Nanobody designs against a Flavobacteriia leucine-rich repeat domain-containing protein

Target, the leucine-rich repeat domain-containing protein: MPELNDAGLAYYLRDVIGINMLDLNETEITNEAIKILTTLLYIDELQLKGCVKIDDACIPDLNKLVSLKFLHLKDTSITIDGILQLKDLTDLSTLLFSVDDIAVIKDKMLLLQEMLPDCNFVVNGTPYVF

Starting nanobody, with both chains numbered sequentially: EVQLVESGGGLVQAGDSLRLSCTASGRTSSIKLMAWFRQAPGKEREFVSVISIVTGKTDYADSVRGRFSISADSAKNTVYLQMNSLKPEDTAVYYCAVVPSPRVVRRRLEGAADHWGQGTQVTVSS

Here is the predicted structure of the unmutated complex.
């Protein structure tokens, strides 16, 4: 689905009410696609690796996807400050994301661990060790 | 195993309201989706409404949207269907069902359910 954009996603999901896993890696979707996903009755796994048009503006909508167990945000424009707002994703067991400088995020990672204590974090492709 | 028991059906006049209940028992912890279906005499069973037990989000058949409301009380393992502004064409046996959550679930859930209640009759007279 390499050319997939927001309109293509809306068409694909037009008669879908729930989905276990949705792979949107490396697609042309924007923050508006996340709003489309909020119409699903459930989604368990969402992969957004390399979706460069997605940034922190989608965080309120991501936070509505409360059934997520797996969320892949590596190589998006989402920041750790945005990720710290995902407080409603309490079922999340795995969260993958990237940061510019891993050496300076320890305090924010401790806050994230407190917020999502049962979640495993993978930062810049490597499991984060506390 | 899951067992489903519906209640709340009856005979009412056009324009009236009814509230159906469905209580689930047994192995209910894996249930994600519960739905109401209905079957009028001589017709195929049709989808009415669905709710996600996990997210609380809902969906409805076009014929009932705006008139019917589905809700859940997870503490009581119970799903409700509030039916307002009833019409004679709503006359049917109403079934509660558990819907499996495969890779993709599409609207029009007929044939998708794997556990059914016995049904409760709703009759709407003119």
């Amino acid at each position: 689905m390499p050319e997939l954009n927001d309109a293509g996603l809306a068409y694909y999901l037009r008669d879908v009410i729930g989905i276990n896993m949705l792979d949107l890696n490396e697609t042309e979707i924007t923050n508006e696609a996340i709003k489309i996903l909020t119409t699903l009755l459930y989604i368990d796994e969402l992969q957004l690796k390399g979706c460069v048009k997605i940034d922190d503006a989608c965080i309120p909508d991501l936070n509505k996807l409360v059934s997520l167990k797996f969320l892949h945000l590596k190589d998006t424009s989402i920041t750790i400050d945005g990720i710290l707002q995902l407080k409603d994703l309490t079922d999340l067991s795995t969260l993958l994301f990237s940061v510019d400088d891993i050496a300076v995020i320890k305090d924010k990672m401790l806050l994230l661990q407190e917020m999502l204590p049962d979640c495993n974090f993978v930062v810049n492709g490597t499991p984060y060790v506390f | 195993e899951v067992q489903l028991v519906e209640s709340g059906g009856g005979l009412v006049q056009a324009g009236d309201s009814l509230r159906l209940s469905c209580t689930a028992s047994g192995r209910t912890s894996s249930i994600k989706l519960m739905a109401w279906f209905r079957q009028a005499p001589g017709k195929e069973r049709e989808f009415v409404s669905v709710i996600s037990i996990v997210t609380g989000k809902t969906d409805y058949a076009d014929s009932v949207r705006g008139r019917f409301s589905i809700s859940a009380d997870s503490a009581k393992n119970t799903v409700y269907l509030q039916m307002n502004s009833l019409k004679p064409e709503d006359t049917a046996v109403y079934y509660c069902a558990v819907v499996p959550s495969p890779r993709v679930v599409r609207r029009r859930l007929e044939g998708a359910a794997d556990h059914w209640g016995q049904g409760t009759q709703v009759t709407v007279s003119s």

Every structure and binding effect described here was computed, and none was measured.

For Lys57→Asp + Asp59→Leu + Arg107→Ala, the predicted change in binding was a large decrease from the starting nanobody, which served as the initial template. In CDR2, Lys57 had hydrogen-bonded to the backbone of target Thr38 and Leu40, while Asp59 only grazed the target. In CDR3, Arg107 had paired its backbone with target Asp15 and lain against target Ile17. The variant had no reliable pose, but a short, acidic aspartate would be unlikely to replace lysine as a donor to backbone carbonyls.

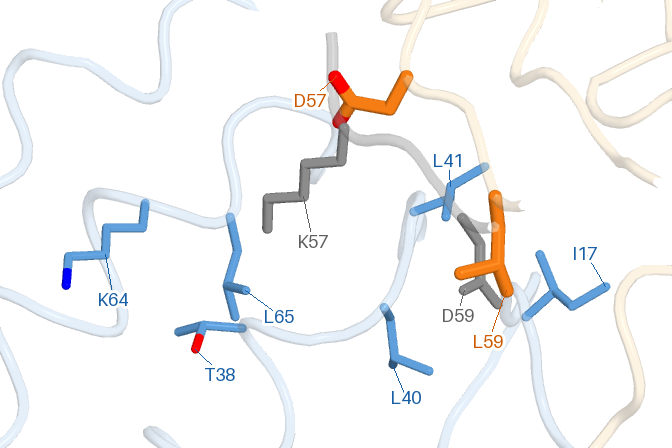
Lys57→Asp and Asp59→Leu near target Ile17, Thr38, Leu40 and Leu41, with old side chains in gray, new ones in orange and target residues in blue. The close-ups each come from a single predicted structure, whose polar contacts are dashed; the description keeps to bonds found in a majority of the models.

In the computational screen, Leu33→Gly + Val105→Leu + Arg107→Ile was predicted to weaken binding greatly. Leu33, in CDR1, had rested on target Leu41 and Tyr42, and Val105, in CDR3, had made backbone hydrogen bonds with the target strand at Ile17 and Gly18. The model could not place this design with confidence. Glycine removed a hydrophobic side chain, and leucine favors strand geometry less than valine, so either may have contributed.

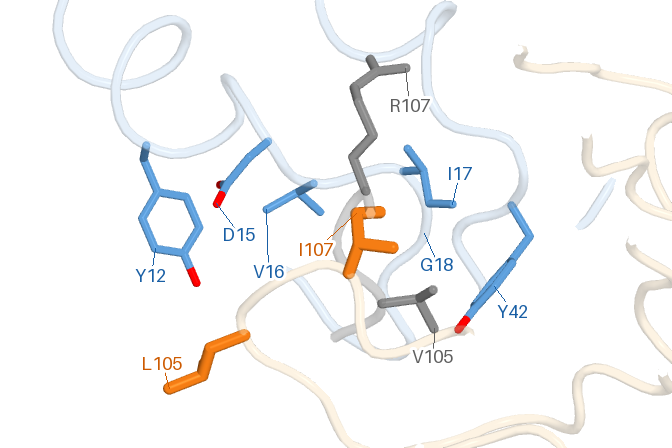
Val105→Leu and Arg107→Ile laid onto the template's pose, near target Asp15, Ile17, Gly18 and Tyr42.

The set Leu33→Phe + Pro102→Asp + Leu109→Ile was predicted to underperform the template by a wide margin. The backbone of CDR3's Pro102 had bonded to target Asn20 and Tyr42, and Leu109 had covered target Ile17. With no dependable pose, the extra bulk at 33 and the new charge at 102 were only possible explanations.

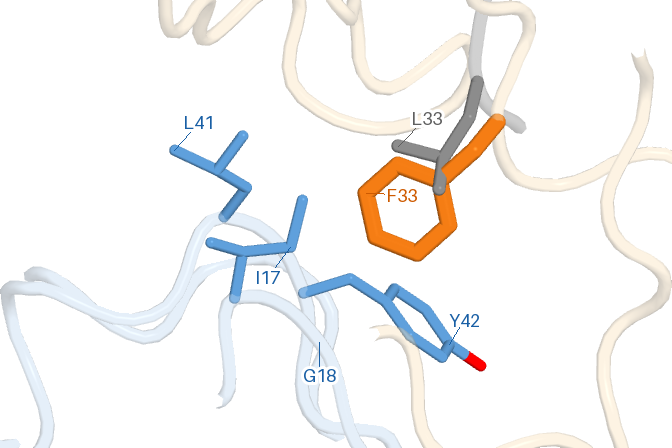
Leu33→Phe beside target Ile17, Gly18, Leu41 and Tyr42.

For Leu33→Gln + Arg103→Tyr, the computed effect on binding was a steep drop, and the binding mode was unresolved. Arg103 had held target Asn20 through its backbone, which tyrosine could in principle also do. Glutamine, however, put a polar amide where leucine had met target Leu41 and Tyr42, probably a poor match for that hydrophobic surface.

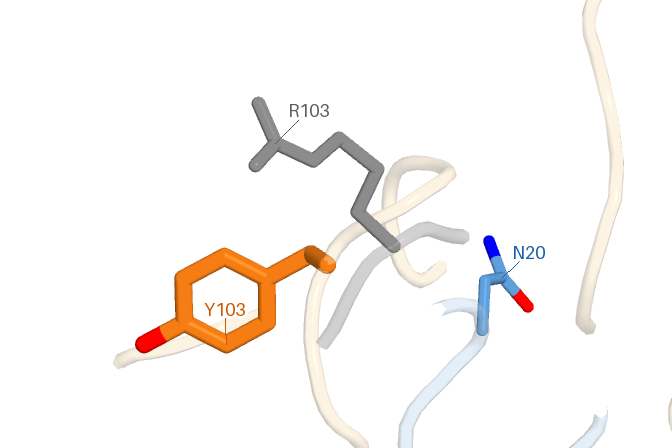
Arg103→Tyr beside target Asn20.

Val105→Thr + Leu109→Ile was predicted to weaken binding sharply. Both original residues had touched target Ile17, and Val105 had also packed against target Gly18 and Tyr42. Threonine keeps valine's shape but exchanges a methyl for a hydroxyl, which is costly to bury without a partner. No trustworthy pose emerged to test that explanation.

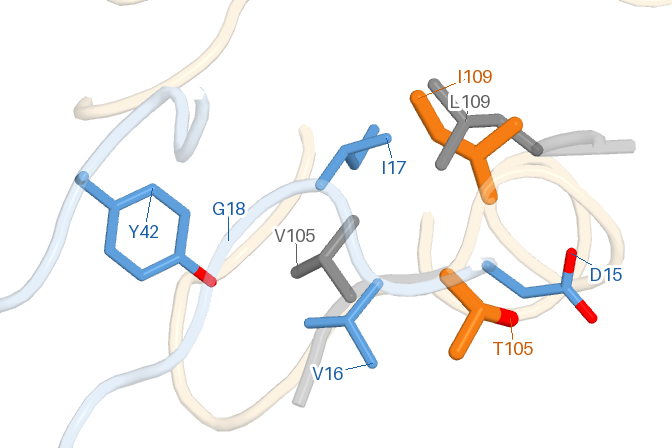
Val105→Thr and Leu109→Ile near target Val16, Ile17, Gly18 and Tyr42.

Asp59→Gly + Arg103→His ranked below the template in predicted binding, and its placement was uncertain. Asp59 had only brushed target Ile17 and Leu41, and Arg103 had bonded to target Asn20 through the main chain, so the old contacts did not explain the loss.

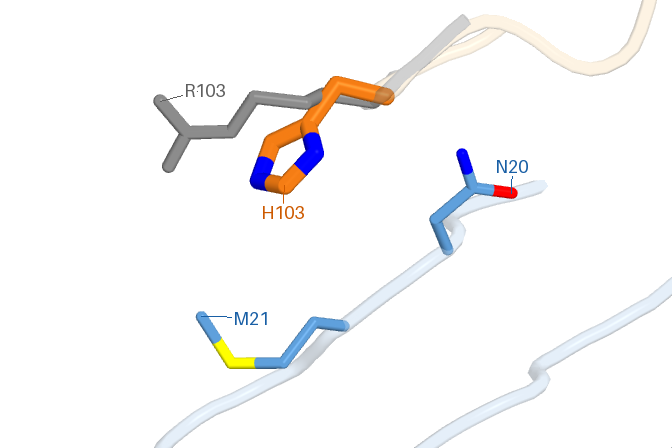
Arg103→His near target Asn20 and Met21.

For Ser52→Leu + Thr58→Met + Arg106→Val, the predicted result was a large loss of binding, with no credible pose. In CDR2, Ser52 had hydrogen-bonded to the backbone of target Leu41, a residue Thr58 hardly reached. In CDR3, Arg106 had formed a salt bridge with target Asp15. Leucine and valine side chains could supply neither polar interaction, which plausibly accounted for the decline.

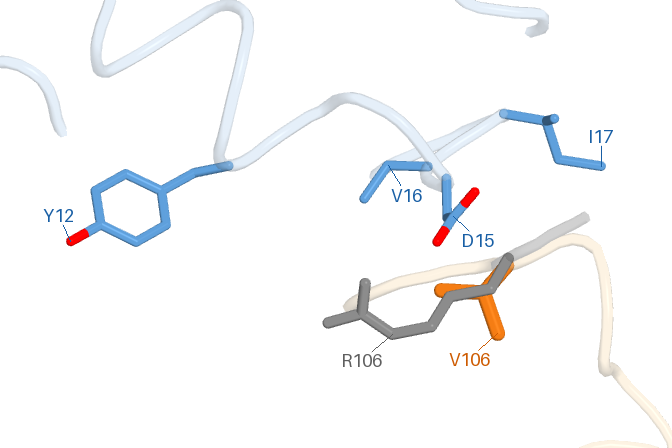
Arg106→Val near target Tyr12, Asp15, Val16 and Ile17.

In the screen, Leu33→Asn + Arg107→Asp was predicted to make binding much weaker. Asparagine was a small, polar replacement for the leucine against target Leu41 and Tyr42. Aspartate brought negative charge near target Asp15 and lacked the long aliphatic stem with which arginine could cover target Ile17. Both were reasonable suspects, though the model settled on no convincing complex.

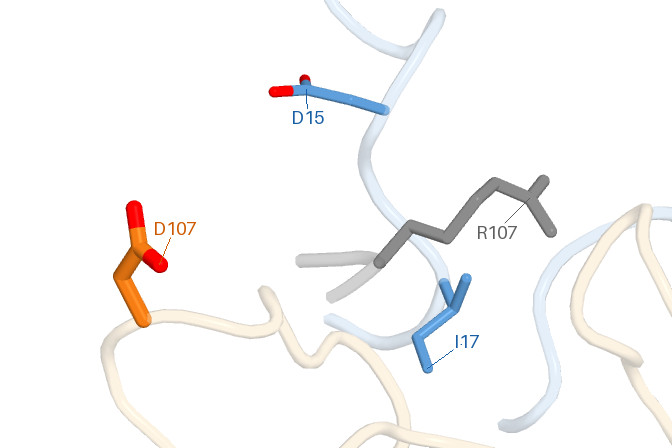
Arg107→Asp laid onto the template's pose, beside target Asp15 and Ile17.

The pair Val104→Tyr + Arg107→Tyr fell far short of the template in the predictions. Val104, in CDR3, had fitted against target Val16 and Ile19, and Arg107 against target Ile17. Aromatic rings may have been too bulky for this close approach to the strand, but the pose was too uncertain to tell.

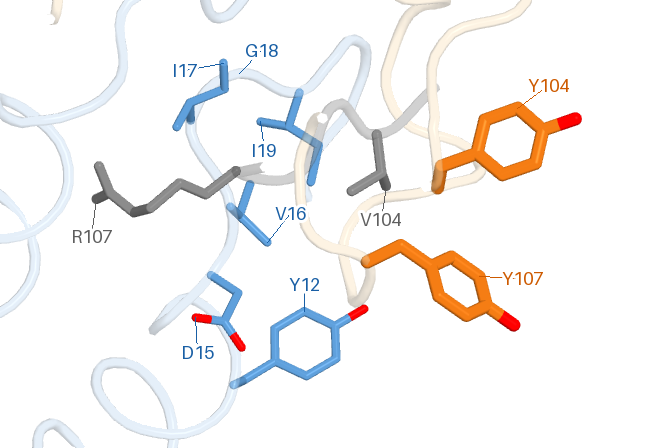
Val104→Tyr and Arg107→Tyr near target Asp15, Val16, Ile17 and Ile19.

For Pro102→Ala + Arg103→Glu + Arg108→Asp, the predicted change in binding was an increase, and this design became the template. Ala102 kept the backbone bonds to target Asn20 and Tyr42, Glu103 kept the backbone pairing with target Asn20, and position 108 made no stable contact before or after. Binder Lys32 came near the like charge of target Lys69. These contacts did not explain the gain, which might have reflected a less constrained or less positive CDR3.

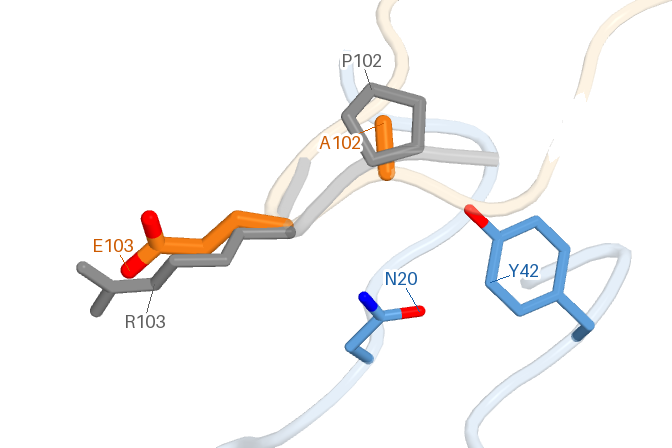
Pro102→Ala and Arg103→Glu beside target Asn20 and Tyr42.

Ser101→Asn + Glu103→Ile + Val105→Thr was predicted to weaken binding. Asn101 touched target Asn20 without serine's hydrogen bond, and Ile103 gave up its pairing with that residue to lie on target Ile19. Thr105 moved to target Asp15 and Val16, while binder Val104 took over the backbone bonds to target Ile17 and Gly18. CDR3 had apparently slipped by one residue along the strand, perhaps because a hydrophobic residue at 103 competed for Val104's site.

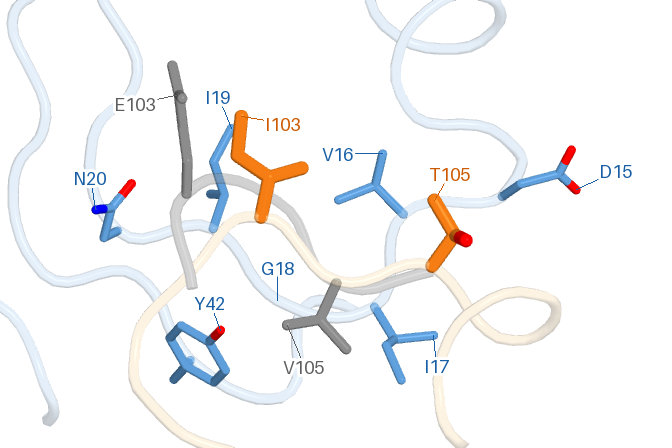
Glu103→Ile and Val105→Thr along target Asp15 to Asn20, with Tyr42 nearby.

Pro100→Met + Leu109→Ile outperformed the template in predicted binding and replaced it. Position 100 in CDR3 had no lasting target contact as either residue, and Ile109 covered target Ile17 as leucine had. Elsewhere, binder Lys32 and Thr55 gained packing on target Tyr42, and Glu103 added a hydrogen bond to target Asn20, while the bonds from Ser101 to target Asn20 and Ala102 to target Tyr42 disappeared. The benefit may have come from the loops resettling. Ile109 was evidently tolerable here, despite appearing in earlier unsuccessful sets.

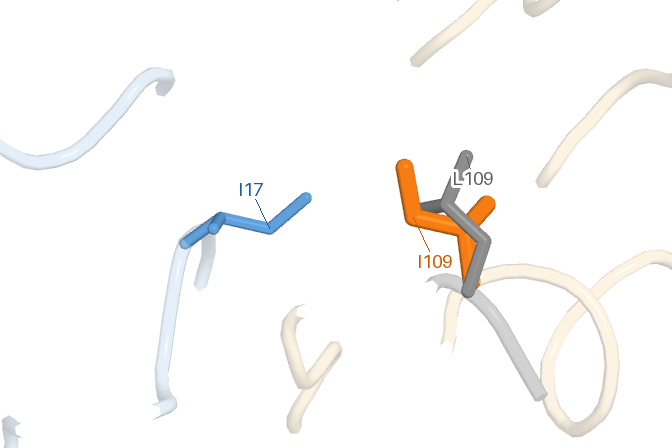
Leu109→Ile beside target Ile17.

For Glu103→Leu + Val105→Leu, the computed change in binding was a large decrease. Leu103 lost its bonds to target Asn20 and displaced binder Val104 from target Val16 and Ile19. Leu105 left the pairing with target Ile17 and Gly18 for Asp15 and Val16, and binder Arg107 lost its backbone bond to target Asp15. Although Ala102 picked up the pairing with target Asn20, this looked like another slip in register, again with a hydrophobic residue at 103 and a replacement at 105.

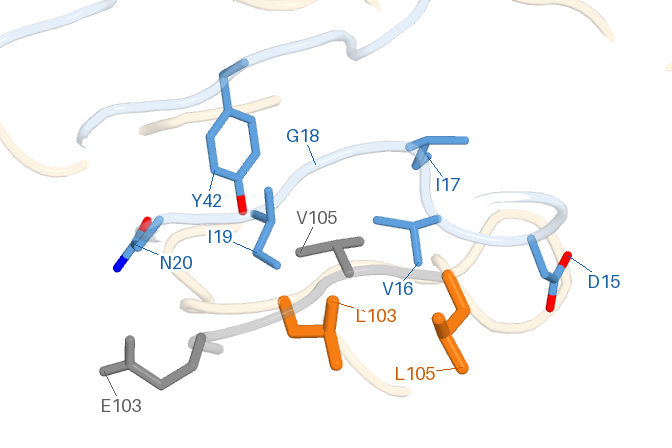
Glu103→Leu and Val105→Leu along target Asp15 to Asn20, with Tyr42 nearby.

In the screen, Ile53→Thr + Val54→Ser + Ala113→Val was predicted to strengthen binding, and all three substitutions were carried forward. Neither position 53 in CDR2 nor 113 in CDR3 held a steady target contact. Val54 had packed on target Ser67, whereas Ser54 only skimmed target Tyr42, Val66 and Ser67. No new interaction explained the gain, though polar residues may have suited this edge of the interface.

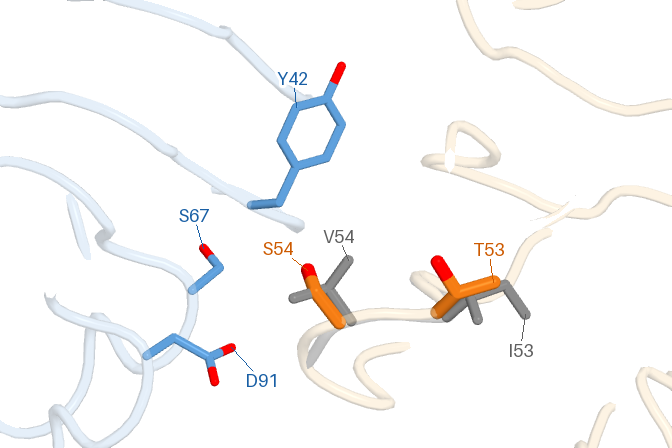
Ile53→Thr and Val54→Ser near target Tyr42, Ser67 and Asp91.

The set Lys32→Arg + Val50→Pro + Thr55→Ile was predicted to perform far below the template. In CDR1, Arg32 preserved the salt bridge to target Asp44 and the packing on Tyr42. In CDR2, Pro50 still touched target Leu41 and added Ile17. Ile55 stayed on target Val66 and Ser67 but lost threonine's hydrogen bond to the Leu41 backbone and its contact with Tyr42. Bonds from binder Glu103 to target Asn20 and binder Arg107 to target Arg14 also went. The missing hydroxyl was a likely cause, although proline could also have distorted the binder's strand.

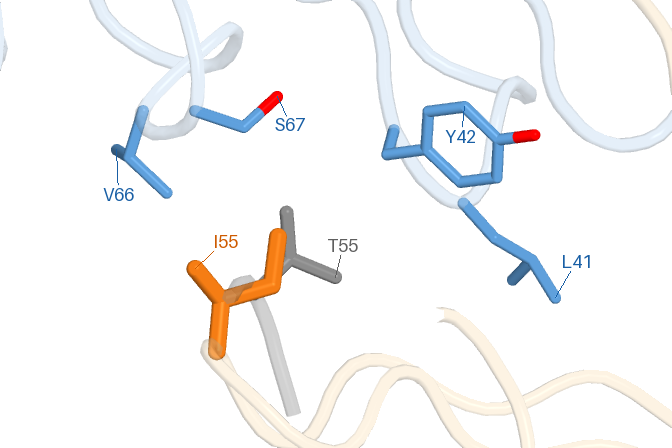
Thr55→Ile among target Leu41, Tyr42, Val66 and Ser67.

For Ser54→Asp + Thr55→Ile, the predicted effect on binding was a marked fall. Asp54 formed a salt bridge with target Lys69 but also sat near the like charge of target Asp44, and binder Lys32 drew close to target Lys69. Ile55 again lacked the bond to target Leu41, and binder Glu103 lost a bond to target Asn20. The new salt bridge apparently could not offset these costs.

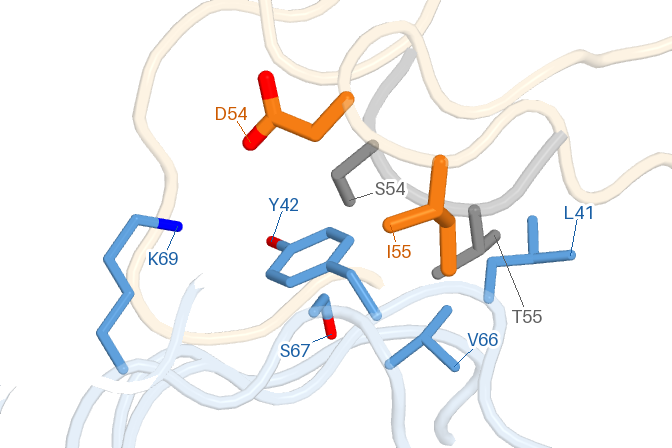
Ser54→Asp and Thr55→Ile near target Leu41, Tyr42, Val66, Ser67 and Lys69.

Leu33→Val + Val50→Ile was predicted to reduce binding. The shorter Val33 kept target Tyr42 but no longer reached target Leu41, while Ile50 packed on that leucine as valine had. Binder Lys32 gained a hydrogen bond to target Asn20, yet the result suggested that spanning both hydrophobic residues from position 33 mattered more.

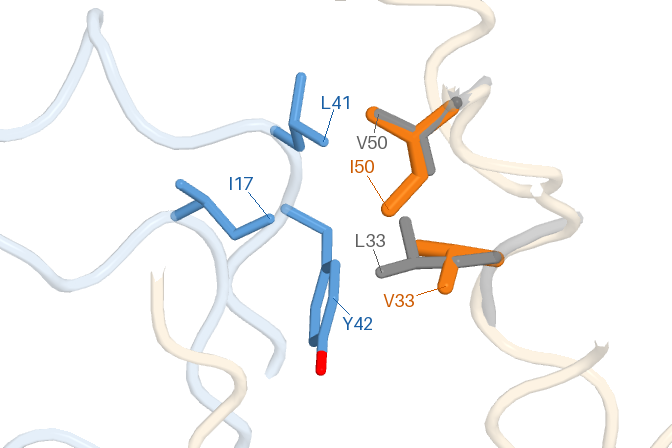
Leu33→Val and Val50→Ile near target Ile17, Leu41 and Tyr42.

Leu33→Phe + Thr55→Leu + Lys57→Gly trailed the template by a long way in predicted binding. Phe33 extended its packing to target Ile17, and Leu55 lay on target Leu41, Val66 and Ser67. However, Leu55 lost the hydrogen bond to the target Leu41 backbone, and Gly57 lost those to target Thr38 and Leu40. Binder Val50 came off target Leu41, and Glu103 and Arg107 each shed a bond. Hydrophobic bulk seemed a poor exchange for CDR2's polar anchors.

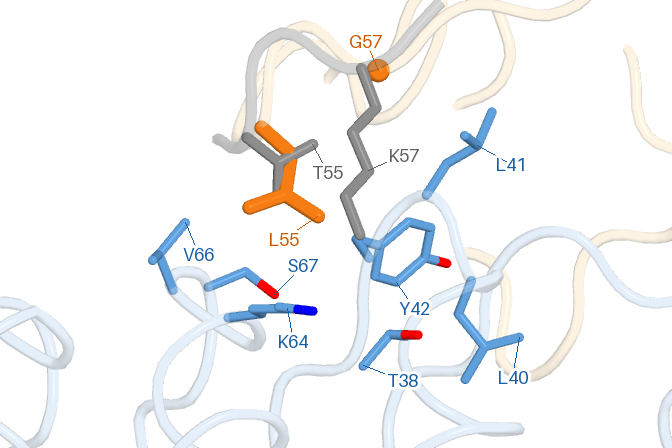
Thr55→Leu and Lys57→Gly near target Thr38, Leu40, Leu41, Tyr42, Val66 and Ser67.

The best design overall carried Ile53→Thr + Val54→Ser + Pro100→Met + Pro102→Ala + Arg103→Glu + Arg108→Asp + Leu109→Ile + Ala113→Val. It was predicted to bind far better than the starting nanobody, with a confidently modelled interface.

Final nanobody: EVQLVESGGGLVQAGDSLRLSCTASGRTSSIKLMAWFRQAPGKEREFVSVISTSTGKTDYADSVRGRFSISADSAKNTVYLQMNSLKPEDTAVYYCAVVMSAEVVRRDIEGAVDHWGQGTQVTVSS

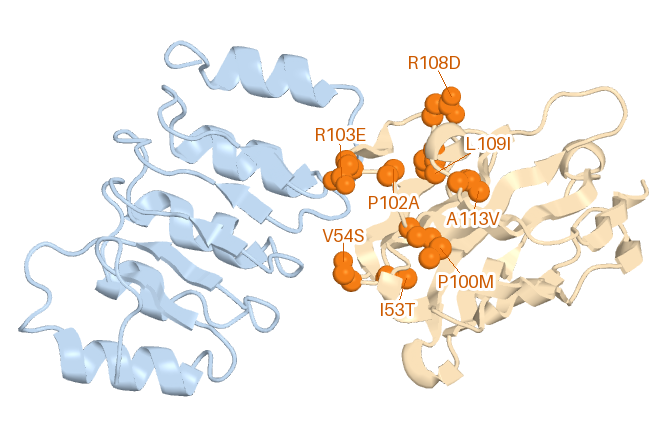
The final complex, with the target in pale blue, the binder in pale orange and side chains that differ from the start as orange spheres.

Because substitutions always came in sets, preferences at single positions remained inferences. The predictions favored a CDR3 held in register along target residues 15 to 20. That meant Ala102 and Glu103 bonding to target Asn20, a compact Val104 on target Val16 and Ile19, and Val105 paired with target Ile17 and Gly18. Arg106 supplied the positive charge for target Asp15, Arg107 bonded to the backbone of target Arg14 and Asp15, and an aliphatic residue at 109 covered target Ile17.

Around target Leu41 and Tyr42, the predictions favored medium-sized hydrophobic side chains, Leu33 and Val50, together with hydrogen-bond donors for the target backbone: the small hydroxyl residues Ser52 and Thr55, and the long Lys57. A basic residue at binder position 32 met target Asp44. Predicted binding fell in every design that replaced Leu33, Thr55, Lys57, Val105 or Arg107, or put an aromatic or aliphatic residue at 103, so those were the substitutions to avoid. The predicted gains came from changing peripheral positions, or those that bound mainly through their backbone, while keeping these anchors in place.